Tuning a nanobody against an Immunity protein 30 domain-containing protein

The target is an Immunity protein 30 domain-containing protein from Thermoactinomycetaceae.

Target sequence: MNCLYSRLKRLLEITESEEYDIDSRNYPLLEKKCEAMIGEIRGYLETSASKDEIEDIIKSYPAIVYLLRVDLAFDLFHQAFMLGSLDKDVIIAFARFIYAYGPDWDEESKRIEEFVAENKLEEAVKIALSVKYD

Starting nanobody, numbered sequentially rather than by an antibody scheme: EVKLVESGGGLVQPGGSLRLSCAASGFTGIVIASGWYRQTPGKQRDLVADIRRGGSTKYGDSVKGRFTISRDNTKNTVYLQMNSLKPEDTAVYYCARLDVGDLDETVYWGQGTQVTVSS

Modelled complex:
């Protein structure tokens, strides 16, 4: 059972709905509900989520990090790395993710992929953890 | 079946303009980046412009200020507006798309459209 995935799926059911549109009359209430759900997900991520839960989500549902709010997607990746993930697929997924929201991280994205190709996974993660979303 | 179709190429005089279009169909994944590359015989494909999921753009040094990449997500189409064209811009222009979803591939390519800038 992946409790993190269930929480993310519930959030996406709202943010991917037709009612989640800035022109919809219910948008302010939905946005407020989503903010609360994101706060709960962050709490779960920081206190309870395992490395394996996060890795499984990213590997099984690679599109998910592009559907989430960018700061939450960063939190997912960084928490996996803080918990010791050295999974090649997760590391490459992060490199592509920061490329998508570049260009300020194009060099980091390139270096991460080069280190993975050389099987220097700890070096790749060190770079990944140096990338900050603000 | 995924497909990228370029259009809008042709023959134009120096100083002229062209607008390239790249229509995507059959894709089920999330687009990460879309862009335009160009190639002359005997050379590798060079980046002309790309546009990222986050909205940022990147241009090759030789086209900055003259070319503009844009997209219309409702038509699943990416555009390249090319102004102040020079003979050096003569090349085959390829649309490229990076997706995430069922496929792990790096980039999908269109068939190319010829742009010729000549007096």
């Amino acid at each position: 059972m992946n409790c993190l995935y269930s929480r993310l799926k519930r959030l996406l059911e709202i943010t991917e709905s037709e009612e989640y549109d800035i022109d919809s009359r219910n948008y302010p209430l939905l946005e407020k509900k989503c903010e609360a759900m994101i706060g709960e997900i962050r709490g779960y991520l920081e206190t309870s989520a395992s490395k394996d839960e996060i890795e499984d989500i990213i590997k099984s549902y690679p599109a998910i990090v592009y559907l989430l709010r960018v700061d939450l997607a960063f939190d997912l990746f960084h928490q996996a790395f803080m918990l010791g993930s050295l999974d090649k697929d997760v590391i490459i997924a992060f490199a592509r993710f920061i490329y998508a929201y570049g260009p300020d991280w194009d060099e980091e994205s390139k270096r991460i992929e080069e280190f993975v190709a050389e099987n220097k996974l700890e070096e790749a993660v060190k770079i990944a953890l140096s990338v900050k979303y603000d | 079946e995924v497909k990228l179709v370029e259009s809008g190429g042709g023959l134009v005089q120096p100083g002229g303009s062209l607008r390239l279009s790249c229509a995507a169909s059959g894709f089920t994944g999330i687009v990460i980046a879309s862009g335009w590359y160009r190639q002359t015989p005997g050379k590798q494909r060079d980046l002309v412009a790309d546009i990222r999921r986050g909205g940022s753009t990147k241009y090759g040094d030789s086209v900055k200020g003259r070319f503009t990449i844009s997209r219309d997500n409702t038509k699943n189409t990416v555009y390249l507006q090319m102004n102040s064209l020079k003979p050096e811009d003569t090349a085959v222009y390829y649309c490229a798309r990076l997706d995430v979803g069922d496929l792990d591939e790096t980039v999908y390519w269109g068939q190319g459209t010829q742009v010729t800038v000549s007096s």

All structures and effects on binding here are computed predictions, presumably reasonable but never measured.

Changing arginine 53 to phenylalanine in the binder's CDR2 is predicted to be favorable for binding. Both residues rest against target Tyr66 and Tyr101 and share a backbone hydrogen bond with target Ala100. Arginine's hydrogen bond to the Tyr66 backbone disappears, as does one from binder Ser56 to target Gly102, while binder Ile32 and Leu103 gain contact with target Arg96 and Asp89, respectively. A flat ring probably suits the two tyrosines better than a flexible, charged chain. This variant becomes the incumbent, the best design so far, on which the next substitution is made.

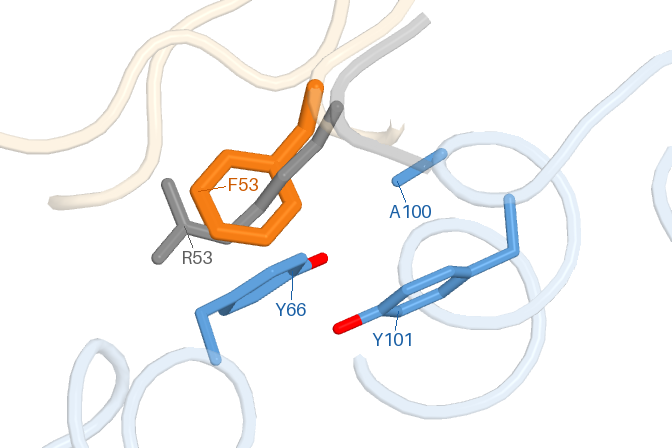
Arginine 53 to phenylalanine, with the old side chain gray, the new one orange, and target Tyr66, Ala100 and Tyr101 blue. Here and below, any dashes link polar atoms that lie close in one sampled model; a bond that most other predictions lack is treated as absent in the text.

Serine 56 to glycine, also in CDR2, gives what is likely a better binder than the incumbent, as modelled. The serine only grazes target Tyr101, Gly102 and Pro103, and glycine stays lightly in touch with the latter two. Binder Ile32 now meets target Tyr99, and binder Arg52 meets target Pro103, although binder Asp50 loses its hydrogen bond to Tyr99 and binder Val100 leaves target Ala63. Removing the side chain may let CDR2 settle more comfortably against this target loop. Gly56 is carried forward.

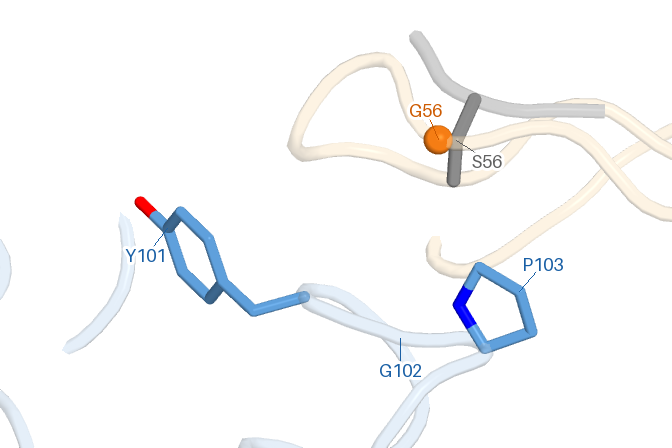
Serine 56 to glycine, beside target Tyr101, Gly102 and Pro103.

With alanine 33 changed to tyrosine in CDR1, the binder is predicted to grip the target far worse. Tyrosine lies against target Tyr99, which alanine hardly reaches, but binder Ile32 loses its own contact there. The backbone hydrogen bond from binder Gly54 to target Ala100 also goes, along with packing between binder Glu105 and target Arg96. The bulky ring seems to gain its contact by displacing its neighbors, and Ala33 stays.

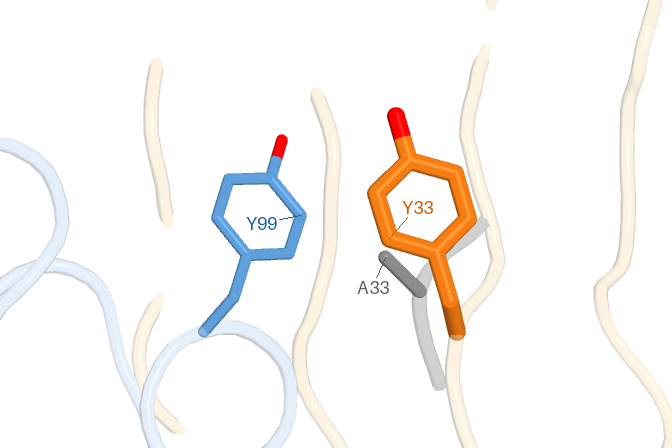
Alanine 33 to tyrosine, next to target Tyr99.

For phenylalanine 53 to valine, the computed affinity appears much lower than the incumbent's. Valine still touches target Ala100 and Tyr101, but it loses both the packing with target Tyr66 and the backbone hydrogen bond to Ala100. Binder Ile32 also comes away from target Tyr99. A short, branched side chain presumably cannot span the two tyrosines as the ring does.

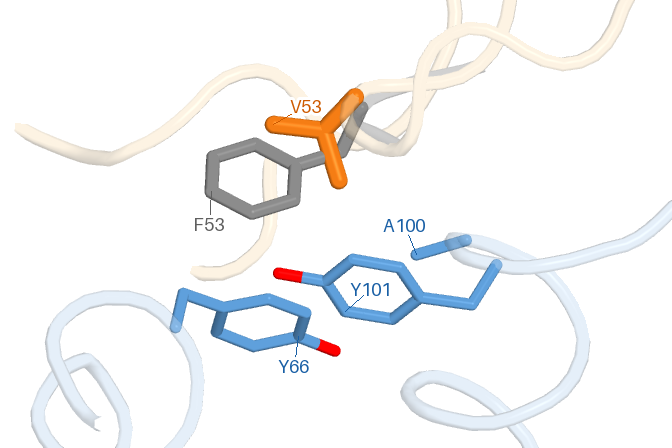
Phenylalanine 53 to valine, with target Tyr66, Ala100 and Tyr101.

The arginine 52 to tyrosine variant is expected to be a much weaker binder than the incumbent. From CDR2, Arg52 hydrogen bonds to the backbone of target Tyr99, lies along target Tyr99, Ala100 and Pro103, and forms a salt bridge with target Asp106. Tyrosine packs broadly here and even hydrogen bonds to Asp106, but it supplies neither the charge nor the bond to the backbone. Binder Glu105 also loses its salt bridge with target Arg96. Extra packing apparently cannot replace these polar interactions, so Arg52 remains.

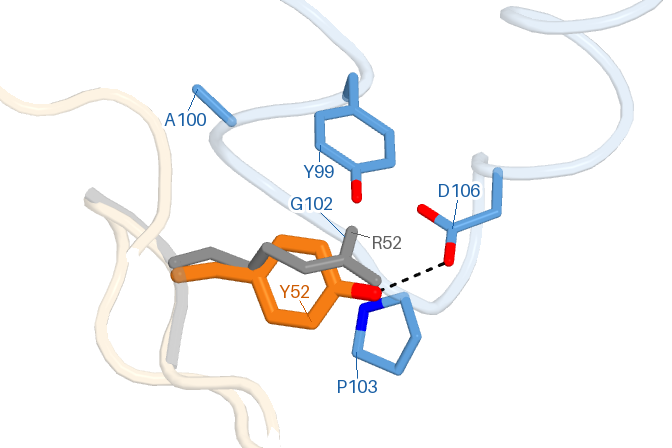
Arginine 52 to tyrosine, among target Tyr99, Ala100, Gly102, Pro103 and Asp106.

The next step combines valine 100 to leucine, glycine 101 to glutamate and aspartate 102 to glycine in CDR3. By the model's reckoning, this variant is a stronger binder than the incumbent. Valine contacts target Pro62 and Tyr66, and the longer leucine adds target Ala63 and Arg96. Binder position 101 has no lasting contact before or after, and the new binder Gly102 just brushes Pro62. Fuller coverage of a largely nonpolar patch is a plausible explanation, but so is a change in loop shape, and no substitution can be credited alone. All three enter the incumbent.

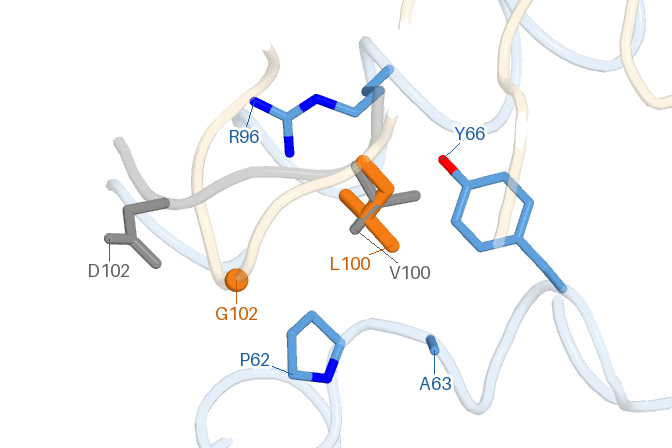
Valine 100 to leucine and aspartate 102 to glycine, with target Pro62, Ala63, Tyr66 and Arg96.

Phenylalanine 53 to methionine is predicted to be strongly unfavorable for binding. Methionine keeps the same target partners, Tyr66, Ala100 and Tyr101, and the same backbone hydrogen bond, so the local contacts do not explain the drop. Farther away, binder Ile32 trades target Arg96 for Tyr66, and binder Leu100 loses target Ala63 and Arg96. The rigid aromatic ring may help seat the other loops in a way that a flexible chain cannot.

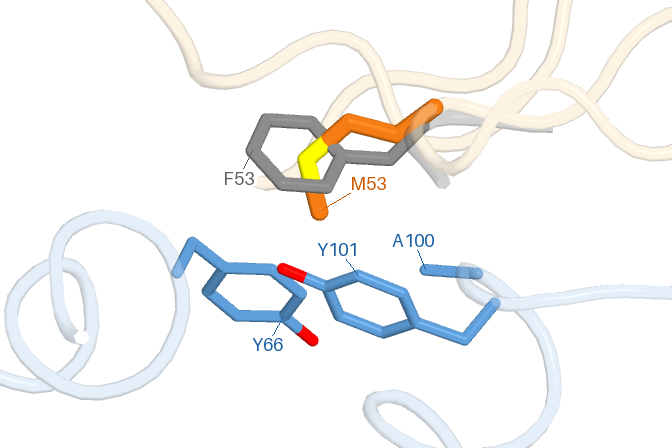
Phenylalanine 53 to methionine, beside target Tyr66, Ala100 and Tyr101.

Aspartate 50 to methionine in CDR2 yields what is likely a far poorer binder than the incumbent in the prediction. Either residue makes only glancing contact with target Tyr99, and the one interaction lost is packing between binder Lys58 and target Pro103. That hardly accounts for so large an effect. Asp50 may help organize nearby binder side chains, and it is kept.

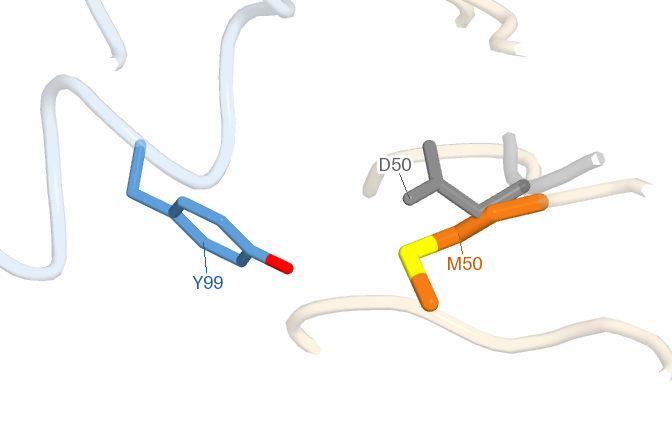
Aspartate 50 to methionine, near target Tyr99.

With arginine 52 to methionine, phenylalanine 53 to leucine and glycine 56 to arginine together, the binder is expected to hold the target far less well. The variant cannot be placed reliably on the target, so its contacts are unknown. Chemically, it removes the charge that pairs with target Asp106, takes the ring away from target Tyr66 and Tyr101, and adds bulk beside target Pro103. Any of these could contribute, and none is retained.

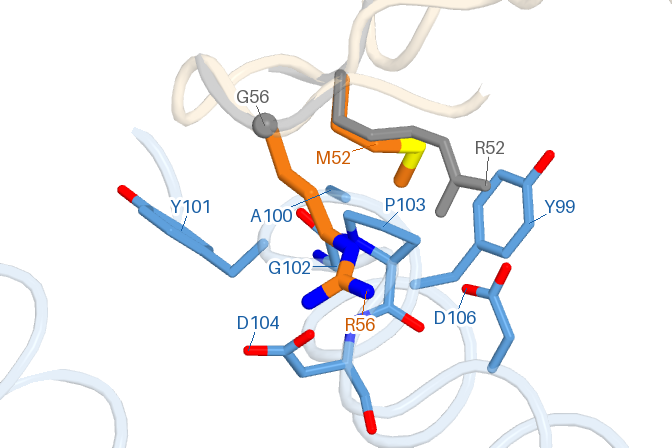
Arginine 52 to methionine and glycine 56 to arginine, overlaid on the earlier design's pose near target Tyr99 through Asp104 and Asp106.

For the combination of phenylalanine 53 to arginine, leucine 100 to arginine and glycine 102 to aspartate, modelled affinity seems to fall far below the incumbent's. Binder Arg53 recovers its hydrogen bond to the target Tyr66 backbone, but this reverses an earlier favorable substitution. Binder Arg100 hydrogen bonds to Tyr66 and reaches target Ala93, yet it leaves target Pro62 and Ala63 and puts a positive charge close to target Arg96. Binder Asp102 only skims Pro62. Charge repulsion and the missing ring are both reasonable suspects.

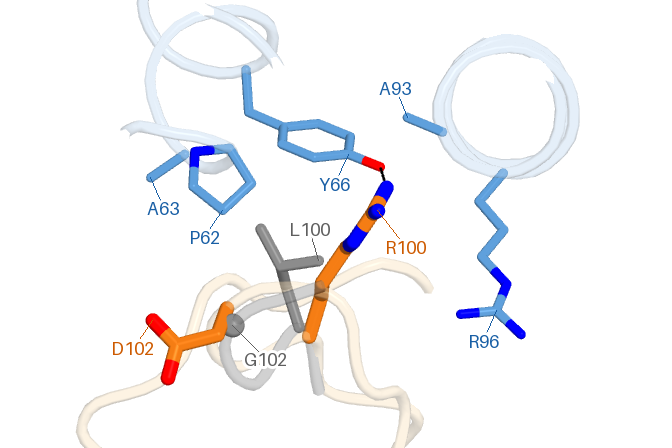
Leucine 100 to arginine and glycine 102 to aspartate, with target Pro62, Ala63, Tyr66, Ala93 and Arg96.

The variant carrying arginine 52 to serine, threonine 57 to phenylalanine and aspartate 104 to leucine is predicted to be a much weaker binder than the incumbent. No dependable bound arrangement emerges for it. In the incumbent, binder Thr57 and Asp104 are peripheral, just reaching target Pro103 and Arg96, respectively. Serine cannot reproduce arginine's salt bridge to target Asp106, which makes it a likely contributor, although this step does not separate the three effects.

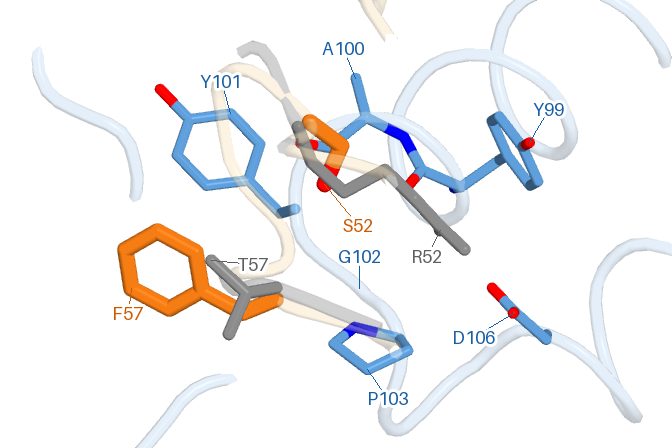
Arginine 52 to serine and threonine 57 to phenylalanine, overlaid on the earlier design's pose near target Tyr99 through Pro103 and Asp106.

Another step joins phenylalanine 53 to leucine, leucine 100 to valine and glycine 102 to aspartate. The model predicts a far weaker binder than the incumbent. Binder Leu53 keeps target Tyr66 and the backbone hydrogen bond to target Ala100, but no longer packs against Ala100 or Tyr101. Binder Val100 scarcely reaches target Tyr66 and Arg96, and binder Asp102 stays marginal. Shrinking two central hydrophobic side chains at once probably leaves the interface underfilled, and the incumbent stands.

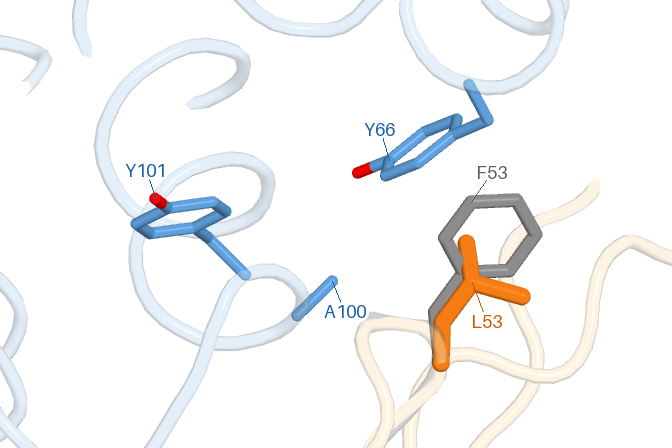
Phenylalanine 53 to leucine, with target Tyr66, Ala100 and Tyr101.

Leucine 98 to proline in CDR3 is computed to be highly unfavorable for binding. Leucine has only a faint contact with target Tyr99, and proline has no persistent contact at all. Among the accompanying shifts, binder Leu100 loses target Ala63 and binder Ile32 loses target Arg96. Proline restricts the backbone and lacks an amide hydrogen, so it may distort the base of the loop that presents Leu100.

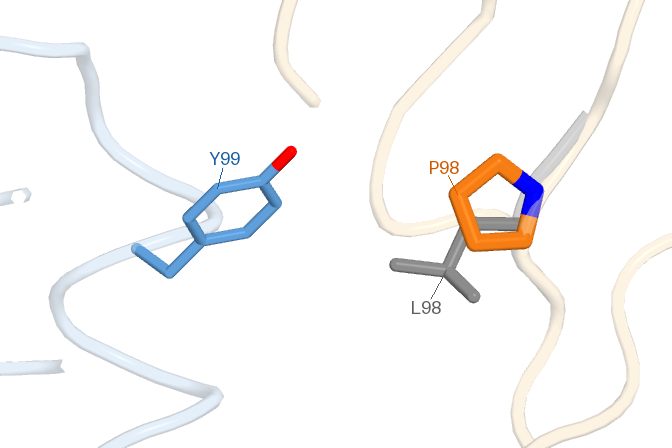
Leucine 98 to proline, near target Tyr99.

Arginine 52 to lysine makes what is likely a poorer binder than the incumbent, going by the prediction. Lysine preserves the salt bridge with target Asp106, the hydrogen bond to the target Tyr99 backbone and the packing against target Tyr99 and Ala100, but loses target Pro103. Binder Glu105 also ends up near the like-charged target Glu113. The loss is milder than with tyrosine, suggesting that positive charge does much of the work and that arginine's broad guanidinium group adds a better fit.

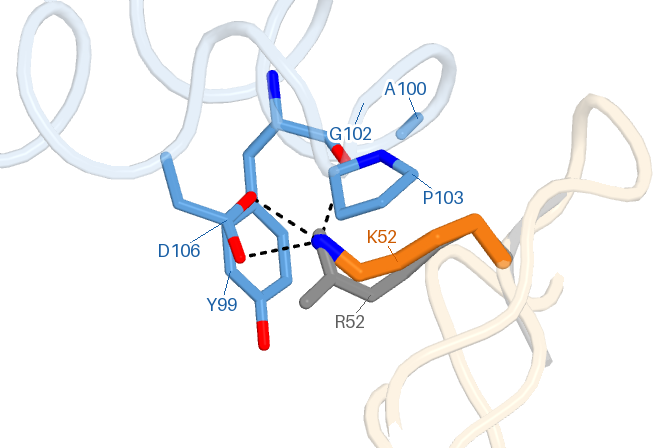
Arginine 52 to lysine, among target Tyr99, Ala100, Gly102, Pro103 and Asp106.

With glycine 54 changed to isoleucine in CDR2, the binder's predicted grip on the target is worse. The backbone hydrogen bond to target Ala100 survives, and isoleucine gains contact with target Tyr101. However, binder Phe53 loses that same tyrosine, and binder Ile32 and Leu100 both lose target Arg96. The added side chain seems to compete with Phe53 for space, so glycine stays.

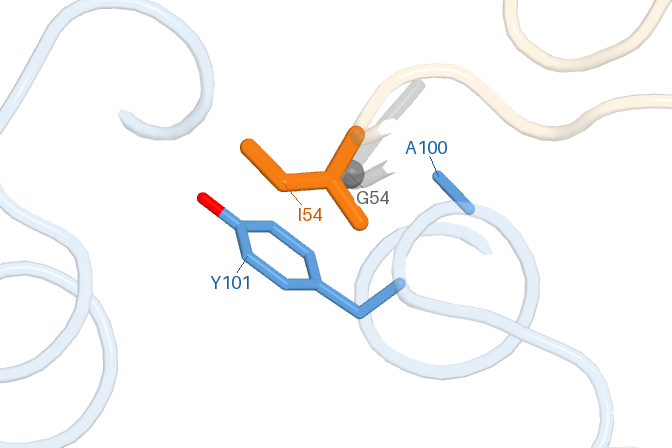
Glycine 54 to isoleucine, beside target Ala100 and Tyr101.

The glycine 56 to aspartate variant seemingly has lower affinity than the incumbent, as computed. Like the original serine, aspartate only brushes target Tyr101, Gly102 and Pro103. The one other change is that binder Glu105 lies near target Glu113, so the contacts offer little explanation. Since both serine and aspartate trail glycine, this spot may favor backbone freedom or simply the absence of a side chain.

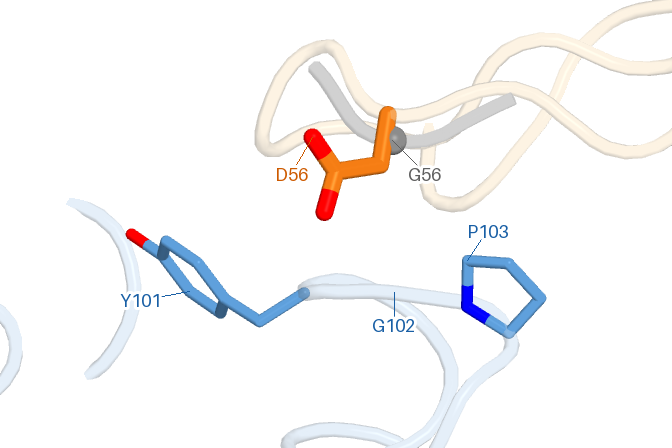
Glycine 56 to aspartate, with target Tyr101, Gly102 and Pro103.

The arginine 52 to tyrosine variant, now made with the revised CDR3, is again predicted to bind much more weakly than the incumbent. Tyrosine once more replaces the salt bridge to target Asp106 with a hydrogen bond and gives up the bond to the target Tyr99 backbone. This time it also loses target Ala100, while binder Leu100 leaves target Ala63 and Arg96. The preference for arginine holds with either version of CDR3.

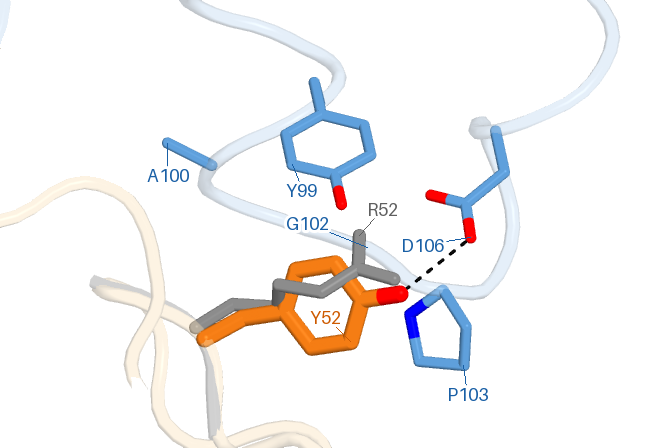
Arginine 52 to tyrosine in the design with the revised CDR3, among target Tyr99, Ala100, Gly102, Pro103 and Asp106.

The best design overall carries arginine 53 to phenylalanine, serine 56 to glycine, valine 100 to leucine, glycine 101 to glutamate and aspartate 102 to glycine. It is predicted to bind far better than the starting nanobody, and its interface is modelled with confidence.

Final sequence: EVKLVESGGGLVQPGGSLRLSCAASGFTGIVIASGWYRQTPGKQRDLVADIRFGGGTKYGDSVKGRFTISRDNTKNTVYLQMNSLKPEDTAVYYCARLDLEGLDETVYWGQGTQVTVSS

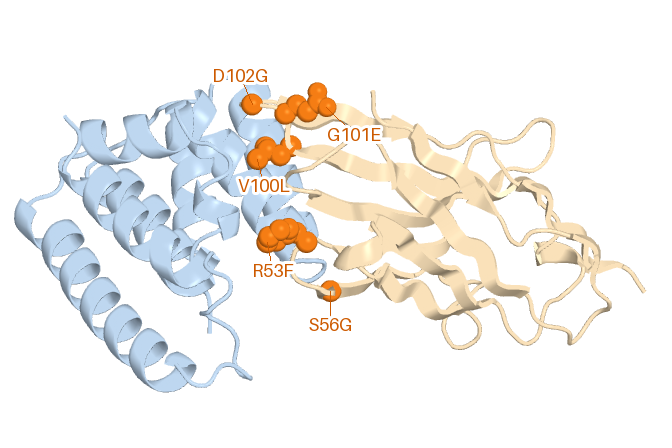
The whole final complex, with the target pale blue, the binder pale orange and the side chains that differ from the start as orange spheres.

The predictions favor a binder anchored through CDR2. Position 52 does best as arginine, pairing with target Asp106 and bonding to the target Tyr99 backbone, while binder Lys58 also pairs with Asp106. Position 53 does best as phenylalanine, spanning target Tyr66 and Tyr101. Glycine is preferred at 54 and 56, where the loop runs close to the target and the backbones of binder residues 53 and 54 bond to target Ala100.

Around that anchor, the favored design covers the target with aliphatic side chains. Binder Ile30 lies on target Ala63 and Tyr66, and binder Ile32 on target Arg96, Tyr99 and Ala100. Binder Leu100, adopted together with Glu101 and Gly102, covers target Pro62, Ala63, Tyr66 and Arg96. Binder Leu103 adds target Lys59, Pro62 and Asp89, and binder Glu105 offers a negative charge to target Arg96.

The predictions argue against removing the binder's charge at 52 or its ring at 53, and against tyrosine at 33, methionine at 50, isoleucine at 54, aspartate at 56 and proline at 98. A positive charge beside target Arg96 is also suspect, though it appears only in a combined step. Several disfavored substitutions gain a contact of their own while their neighbors lose others, so judge each one by what happens across the whole interface.